The target was the bacterial UPF0235 protein GH141_03730: MRLIQVRVVTRASRRRVEELGRDCFKVRVHSAPERGLANAEVKELLARYFGIPRSSVSLIKGERSRNKAFALDIPQDSRKITAHKKED

The starting nanobody, numbered sequentially along its chain, was: EVQLVESGGGLVQPGGSLRLSCTTSTSILSFALMGWYRQAPGKQRELVASITDGGDTNYADSMKGRFTISRDNARNTVFLEMNNLTTEDTAVYYCNALEMLEAGEGKQYWGQGTQVTVSS

Computed backbone of the complex, before any changes:
């Protein structure tokens, strides 16, 4: 499970996922902020950006905020390794 | 000392239904995300369904329409209702919970698993 922070820009003229830093992204969407439309579009763009199914992307914090946290069902970034000892 | 305890597995005929339960030893509200994974013999563990603390659900495409995840916060329990089961659904089903930690890190907890066997 990989956790990322996302700044959302709604009503944008172009859709874009931009990496701002480690596990920190800015996502531009066409959707208005109402009725979860922006959240659904952000989820779709993140799934496409990371090459994972949409079901593997979960909005876990900031449902009504432009600053959101998502959980991605993929391995954590190995650069922050706690010892990667296999059991063998 | 977080513990996740699965129950409700067993033997069922094709076309049948089962309801799995996962009870947490601590408040379910402390977990940002809970879900069900499964692992068939010789295969990798795969996501089945997940639910956020706000009630948003996700389903793997192959389970969509047949499986329903839900939660009962008062009972610290997450459910998986499985309908129209086939032999391809035979696996050990695991409960998973994600706890958000400081500094944007998360900790995952796993149950021991419950066996689901679909056989005529």
């Amino acid at each position: 499970m990989r956790l990322i922070q996302v700044r959302v820009v709604t009503r944008a003229s172009r859709r874009r996922v931009e990496e701002l830093g480690r596990d920190c992204f800015k996502v531009r969407v066409h959707s208005a902020p109402e009725r979860g439309l922006a959240n659904a579009e952000v989820k779709e763009l993140l799934a496409r950006y990371f090459g994972i199914p949409r079901s593997s992307v979960s909005l876990i914090k900031g449902e009504r905020s432009r600053n959101k946290a998502f959980a991605l069902d993929i391995p954590q970034d190995s650069r922050k390794i706690t010892a990667h000892k296999k059991e063998d | 000392e977080v513990q996740l305890v699965e129950s409700g597995g067993g033997l069922v005929q094709p076309g049948g239904s089962l309801r799995l339960s996962c009870t947490t030893s601590t408040s379910i509200l402390s977990f940002a995300l809970m879900g069900w994974y499964r692992q068939a013999p010789g295969k990798q563990r795969e996501l089945v369904a997940s639910i956020t603390d706000g009630g948003d659900t996700n389903y793997a495409d192959s389970m969509k329409g047949r499986f329903t995840i839900s939660r009962d916060n008062a009972r610290n329990t997450v459910f998986l209702e499985m309908n129209n089961l086939t032999t391809e659904d035979t696996a050990v089903y695991y409960c998973n919970a994600l706890e958000m930690l400081e500094a944007g890190e998360g900790k995952q907890y796993w149950g021991q698993g419950t066996q689901v066997t679909v056989s005529s």

All structures here were modeled, and the effects on binding are estimates drawn from them that no experiment has tested.

Round 1 changed the nanobody's T to D at position 57 and G to M at position 104, and the pair was computed to be strongly unfavorable. In CDR2, T57 had only grazed target K43, as had CDR3's G104 with target L3. The variant had no reliable pose, and such faint contacts did not explain why. The starting design remained the template, the best design so far and the base for further mutations.

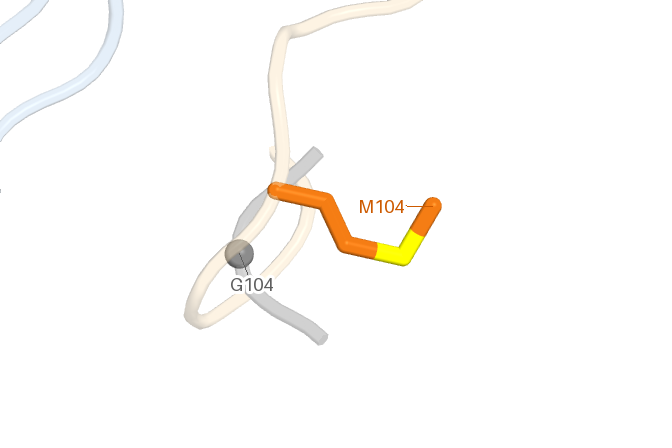
G to M at position 104 on the template's pose, with no target residue close enough to draw; close-ups show old side chains in gray, new ones in orange and target residues in blue. Only one of the repeated predictions is pictured each time, with dashes for its possible hydrogen bonds; only those that persist from model to model count as bonds in the text.

In round 2, three CDR3 mutations, E to R at position 99, G to A at 104 and K to R at 107, were also computed to be very unfavorable. Neither E99 nor K107 had touched the target consistently, and G104 had merely brushed it. The model could not place the variant confidently, for no evident reason.

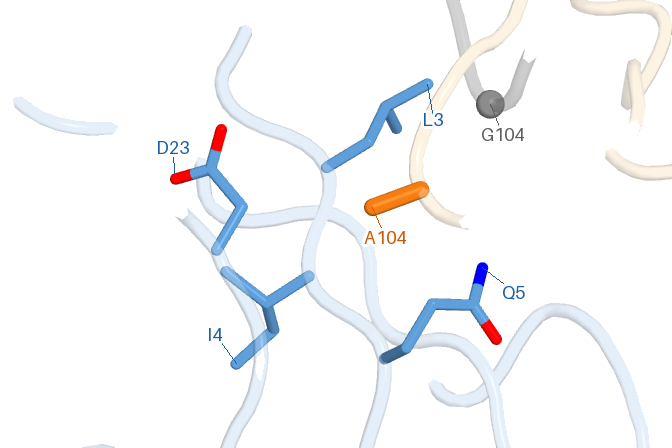
G to A at position 104, beside target L3, I4, Q5 and D23.

Round 3 combined L to M at position 33, N to Y at 58 and L to Y at 98. The computed effect was strongly unfavorable, with no dependable pose. CDR1's L33 had rested on target S58, and CDR3's L98 on target M1. Nanobody N58 had hydrogen-bonded to target K43, S58 and the V57 backbone while packing against S55, a network that an aromatic ring might have disrupted.

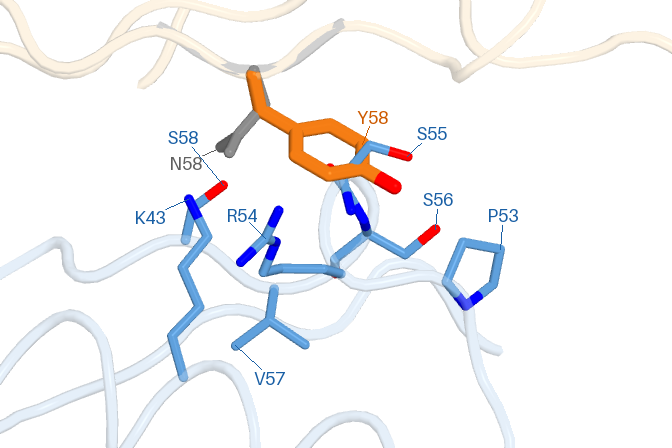
N to Y at position 58 on the template's pose, near target K43, S55, V57 and S58.

For round 4, N to D at position 58, M to S at 100 and E to Y at 105 were together computed to be highly unfavorable. No convincing pose emerged. Aspartate lacks the amide hydrogen-bond donor of N58, and serine was probably too small and polar to replace CDR3's M100 against target L3 and I60. E105 had only skimmed target L3.

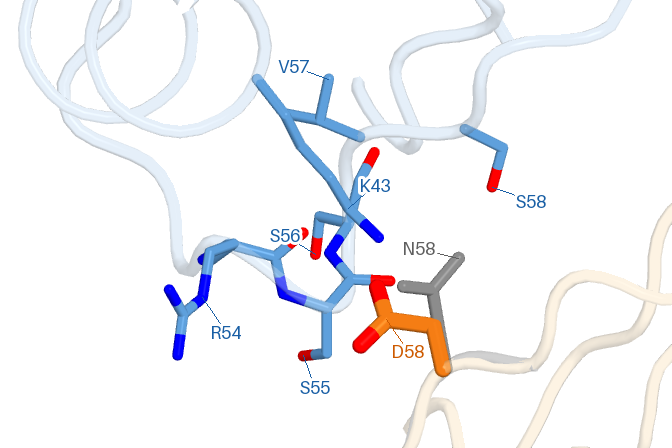
N to D at position 58 on the template's pose, near target K43, S55, V57 and S58.

Round 5 paired A to W at position 32 with M to E at 100 and was computed to be very unfavorable, again without a settled pose. CDR1's A32 and M100 had both leaned on target I60. Tryptophan may have crowded this greasy patch, or glutamate may have buried a charge there.

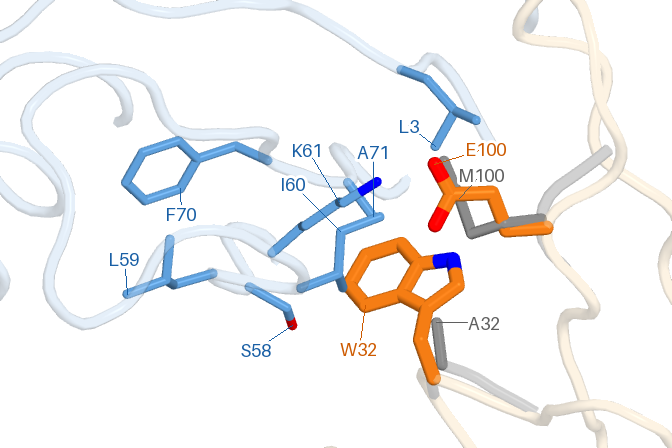
A to W at position 32 and M to E at 100 on the template's pose, around target L3, I60 and K61.

Round 6 introduced E to R at position 99, M to Y at 100 and K to R at 107, a set computed to be favorable. Y100 kept methionine's contacts with target L3 and I60, extended them to K61 and A69, and hydrogen-bonded to Q5. A broad, flat ring plausibly covered these strand residues more fully. Neither arginine made a lasting contact, so tyrosine was the likeliest contributor, though it was not tested alone. This variant became the template.

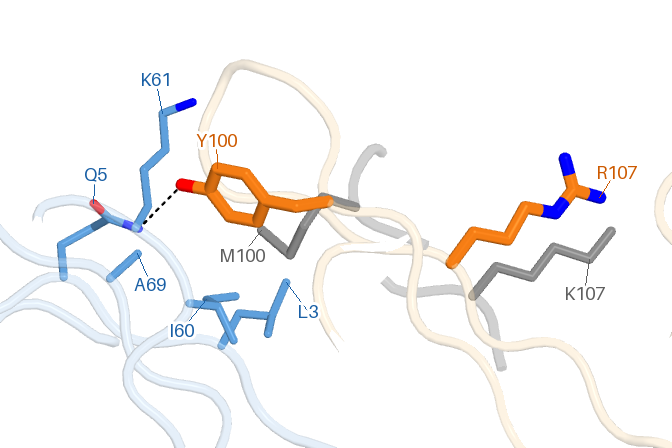
M to Y at position 100 and K to R at 107, with target L3, Q5, I60, K61 and A69.

In round 7, L to Q at position 33 and S to Y at 50 gave a strongly unfavorable computed result. L33 had packed on target S58, with CDR2's S50 just reaching target S55 and S58. The nanobody shifted to another pose, where Q33 hydrogen-bonded to target R48 and Y50 grazed R48 and Y49. These bonds apparently did not make up for the original fit.

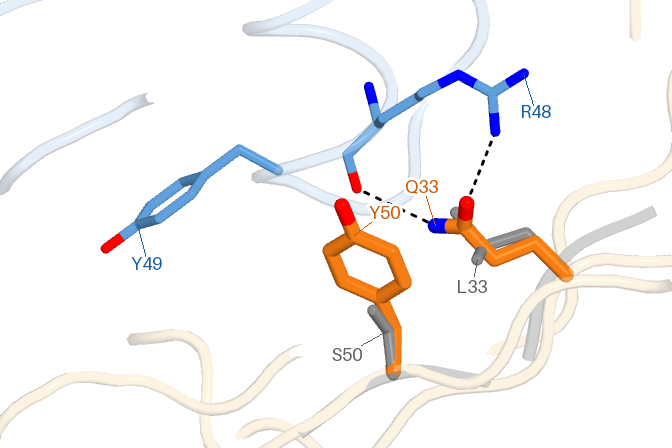
L to Q at position 33 and S to Y at 50 near target R48 and Y49, with the template laid onto the variant's pose.

Round 8 made L to W at position 98, Y to L at 100 and G to V at 104, and was computed to be highly unfavorable. Leucine gave up the ring and hydroxyl of Y100. Meanwhile, bulk was added where L98 had lightly touched target L3, I60 and A71, and where G104 had skirted L3 and Q5. Any of these could have left the pose unresolved.

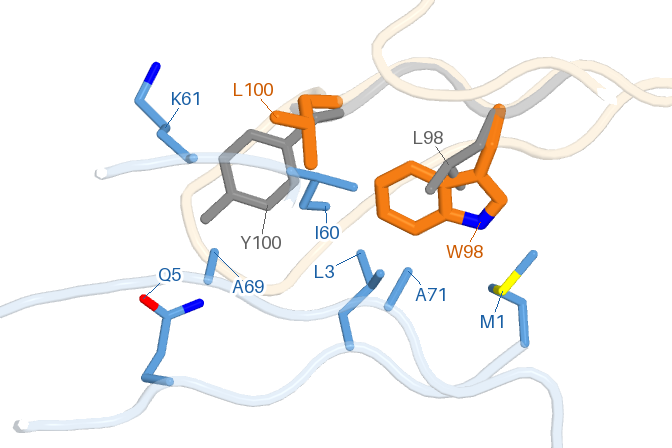
Y to L at position 100 and L to W at 98 on the template's pose, near target L3, I60 and A71.

The mutations of round 9, E to G at position 102, G to A at 104 and E to S at 105, were computed to be favorable. A104 packed against target L3 and D23, where glycine had made little contact. Position 102 stayed clear of the target, S105 still only brushed target L3, and framework L47 lost its packing on target S55. The added methyl may have helped, as may removing two negative charges from a loop near the acidic D23. The variant became the template and now carried all three mutations from round 2, so their effect evidently depended on context.

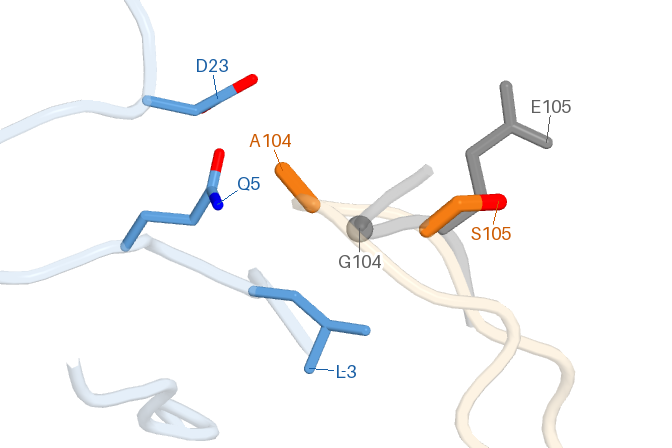
G to A at position 104 and E to S at 105, beside target L3, Q5 and D23.

Round 10 tried S to T at position 30 and A to G at 103, which were computed to be roughly neutral. CDR1 position 30 had no regular contact, and CDR3 position 103 grazed target Q5 either way. A104 stopped packing on target L3 at no apparent cost, and the template was kept.

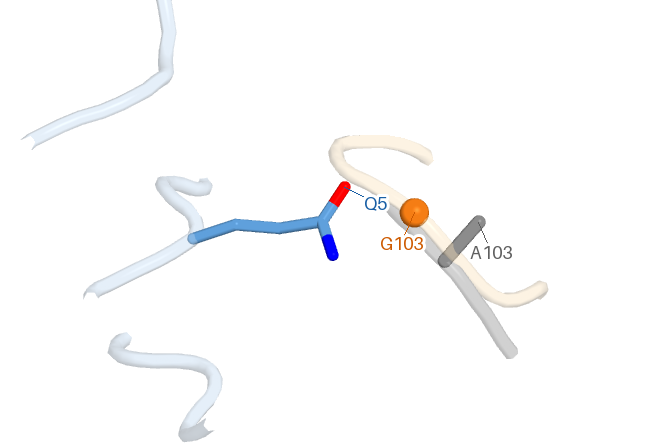
A to G at position 103, next to target Q5.

In round 11, D to Y at position 56, N to G at 58 and Y to F at 100 were computed to be unfavorable. CDR2's D56 had sat near the like-charged target E63, whereas Y56 packed and hydrogen-bonded with it. F100 retained the ring's packing. G58, however, lost the bonds to target K43 and S58 and the contact with S55, which probably outweighed any relief at position 56.

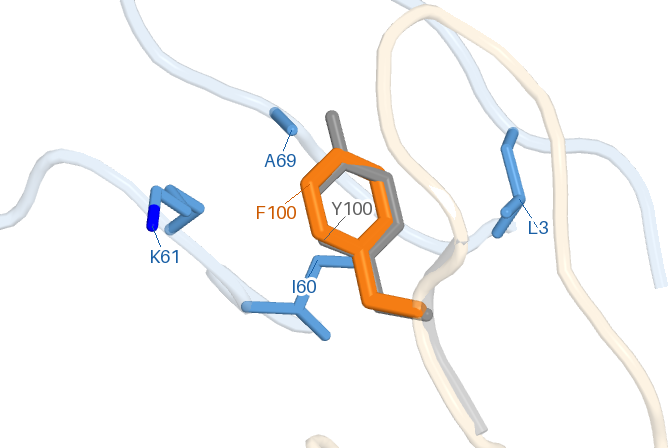
Y to F at position 100, among target L3, I60, K61 and A69.

Round 12 brought I to S at position 28 in CDR1 and D to E at 53 in CDR2, with a favorable computed effect. Neither position engaged the target steadily before or after, so contacts did not account for the gain. Both mutations entered the template.

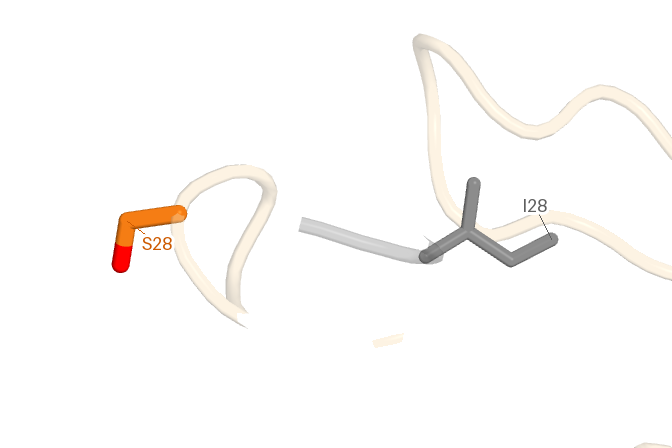
I to S at position 28, with the template laid onto the variant's pose and no target residue close enough to draw.

For round 13, N to K at position 58, Y to H at 59 and Y to R at 100 were computed to be strongly unfavorable. No trustworthy pose was found. The new positive charges at 58 and 100 may have been repelled by target K43 and K61, respectively. CDR2's Y59 had hardly touched target S55.

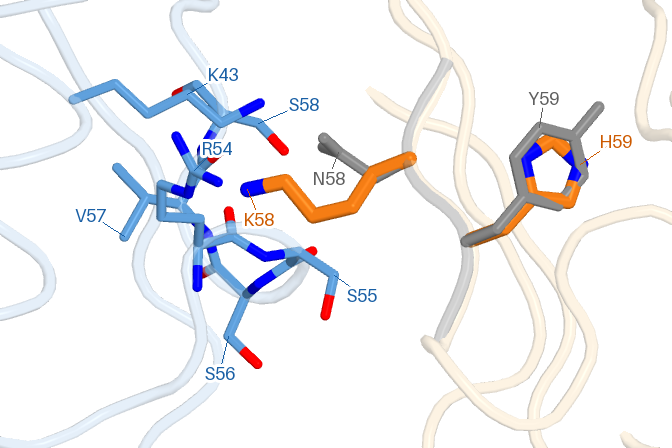
N to K at position 58 and Y to H at 59 on the template's pose, near target K43, R54 and S55.

Round 14, L to I at position 29 with A to G at 103, was computed to make little difference. CDR1 position 29 stayed off the interface, and position 103 again just reached target Q5. The template stood.

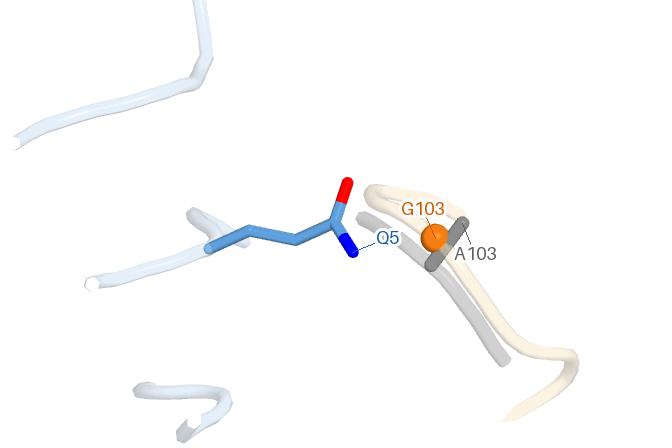
A to G at position 103, with target Q5.

In round 15, Y to T at position 59 and A to H at 104 were computed to be about neutral. T59 still grazed target S55. Where A104 had packed on target D23, H104 also reached I4 and Q5 and bonded to the D23 backbone. Further hydrogen bonds joined nanobody N58 to the target S55 backbone, and Y100 and the A103 backbone to target Q5. The richer interface brought no clear predicted gain, and neither mutation was retained.

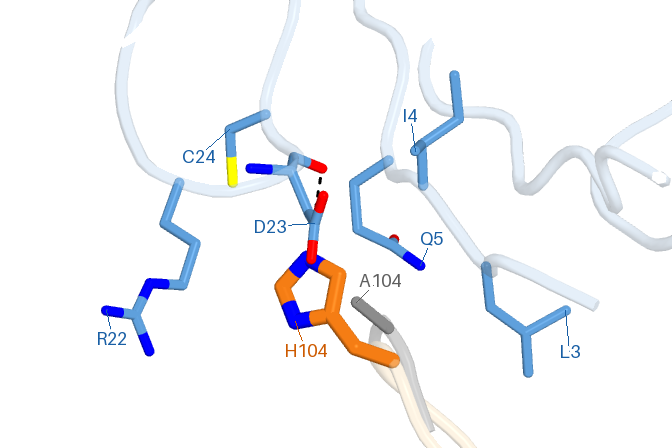
A to H at position 104, beside target I4, Q5 and D23.

Round 16 changed S to Y at position 50 and S to P at 105. Computation made this very unfavorable and left the pose uncertain. The serines had only lightly touched the target, S50 at S55 and S58, and S105 at L3. As in round 7, tyrosine may have been too large for position 50, while proline could have distorted CDR3.

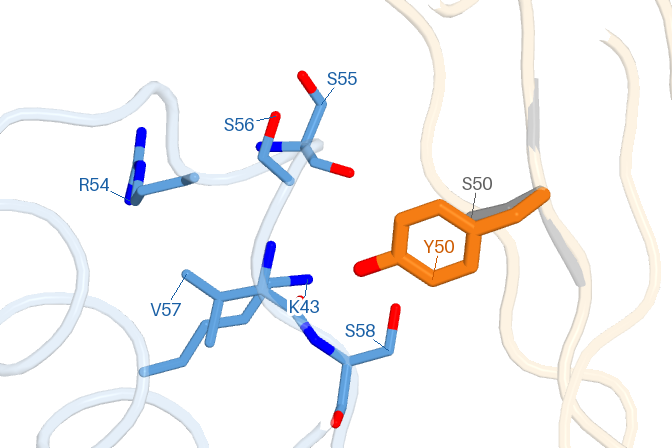
S to Y at position 50 on the template's pose, near target S55 and S58.

In round 17, S to T at position 50, N to Y at 58 and Y to N at 59 were computed to be strongly unfavorable. Y58 still bonded to target K43, packed along K43, S55, V57 and S58, and bonded to the L59 backbone, but lost the hydrogen bond to S58. T50 and N59 remained marginal. The lost bond may have mattered more than the added packing, though the contacts did not readily explain so large a drop.

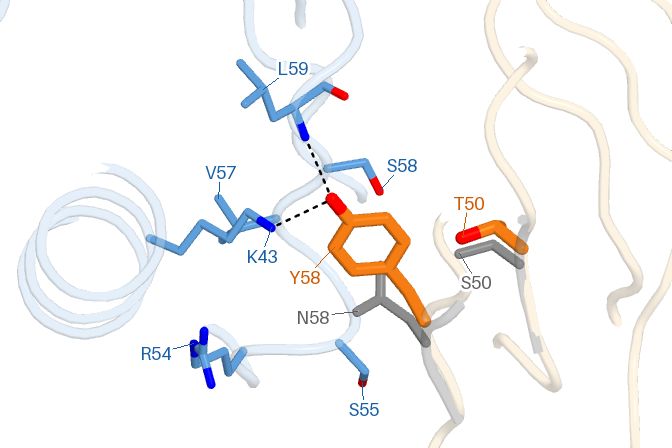
N to Y at position 58 and S to T at 50, with target K43, S55, V57, S58 and L59.

Round 18 combined A to G at position 103, A to S at 104 and Q to E at 108, and was computed to be highly unfavorable. CDR3's Q108 had packed on target M1, and A104 on target D23. In a new pose, E108 formed a salt bridge with target K61, while G103 and S104 brushed the strand around target I60. Glycine at 103 had been tolerated before, which cast suspicion on the other two mutations.

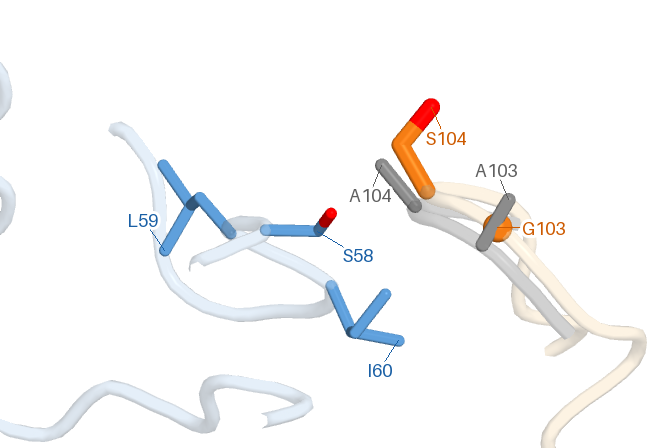
A to S at position 104 and A to G at 103 near target S58, L59 and I60, with the template laid onto the variant's pose.

In round 19, N to D at position 96, L to I at 98 and Y to Q at 100 were computed to be very unfavorable, with no reliable pose. CDR3's N96 had grazed target M1, and L98 had packed on target L3. Glutamine probably could not cover the surface beneath Y100, although the other mutations may have contributed.

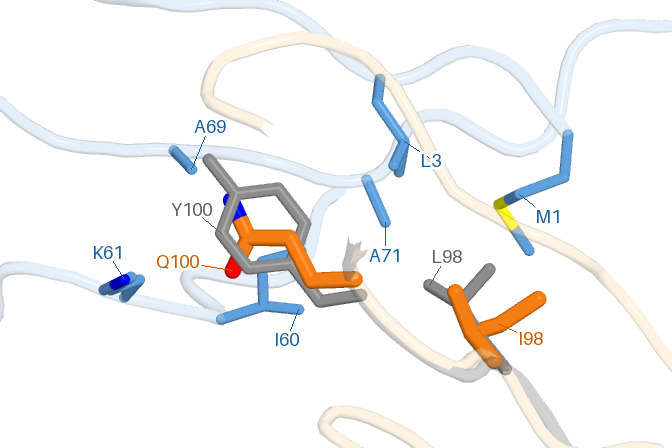
Y to Q at position 100 and L to I at 98 on the template's pose, near target L3, I60, K61 and A69.

The best design overall carried the mutations of rounds 6, 9 and 12. It was computed to be far more favorable than the start, with a confidently modeled interface: EVQLVESGGGLVQPGGSLRLSCTTSTSSLSFALMGWYRQAPGKQRELVASITEGGDTNYADSMKGRFTISRDNARNTVFLEMNNLTTEDTAVYYCNALRYLGAASGRQYWGQGTQVTVSS

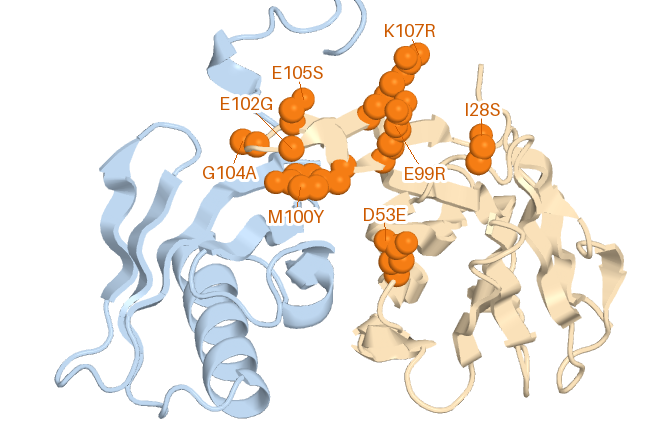
The final complex, with the target in pale blue, the nanobody in pale orange and side chains that differ from the start as orange spheres.

The predictions favored an aromatic ring at nanobody position 100, spread over target L3, I60, K61 and A69, and a compact amide at position 58, bonding to target K43 and S58. Every variant that replaced N58 fared worse, though always alongside other mutations. Small or aliphatic side chains surrounded these anchors: A32 on target I60, L33 on S58, L47 on S55, L98 on L3 and A104 on D23, where histidine was also tolerated. Framework Y37 hydrogen-bonded to target D73, and Q108 packed on target M1. Nanobody D56 still lay near target E63, a possible repulsion whose removal was never tested alone.

The models argued against charged or nonaromatic polar residues at position 100 and, more tentatively, against bulky rings at 32, 50, 58 and 98. Extra contacts were not enough in themselves, particularly when they came with a different pose or the loss of an N58 hydrogen bond.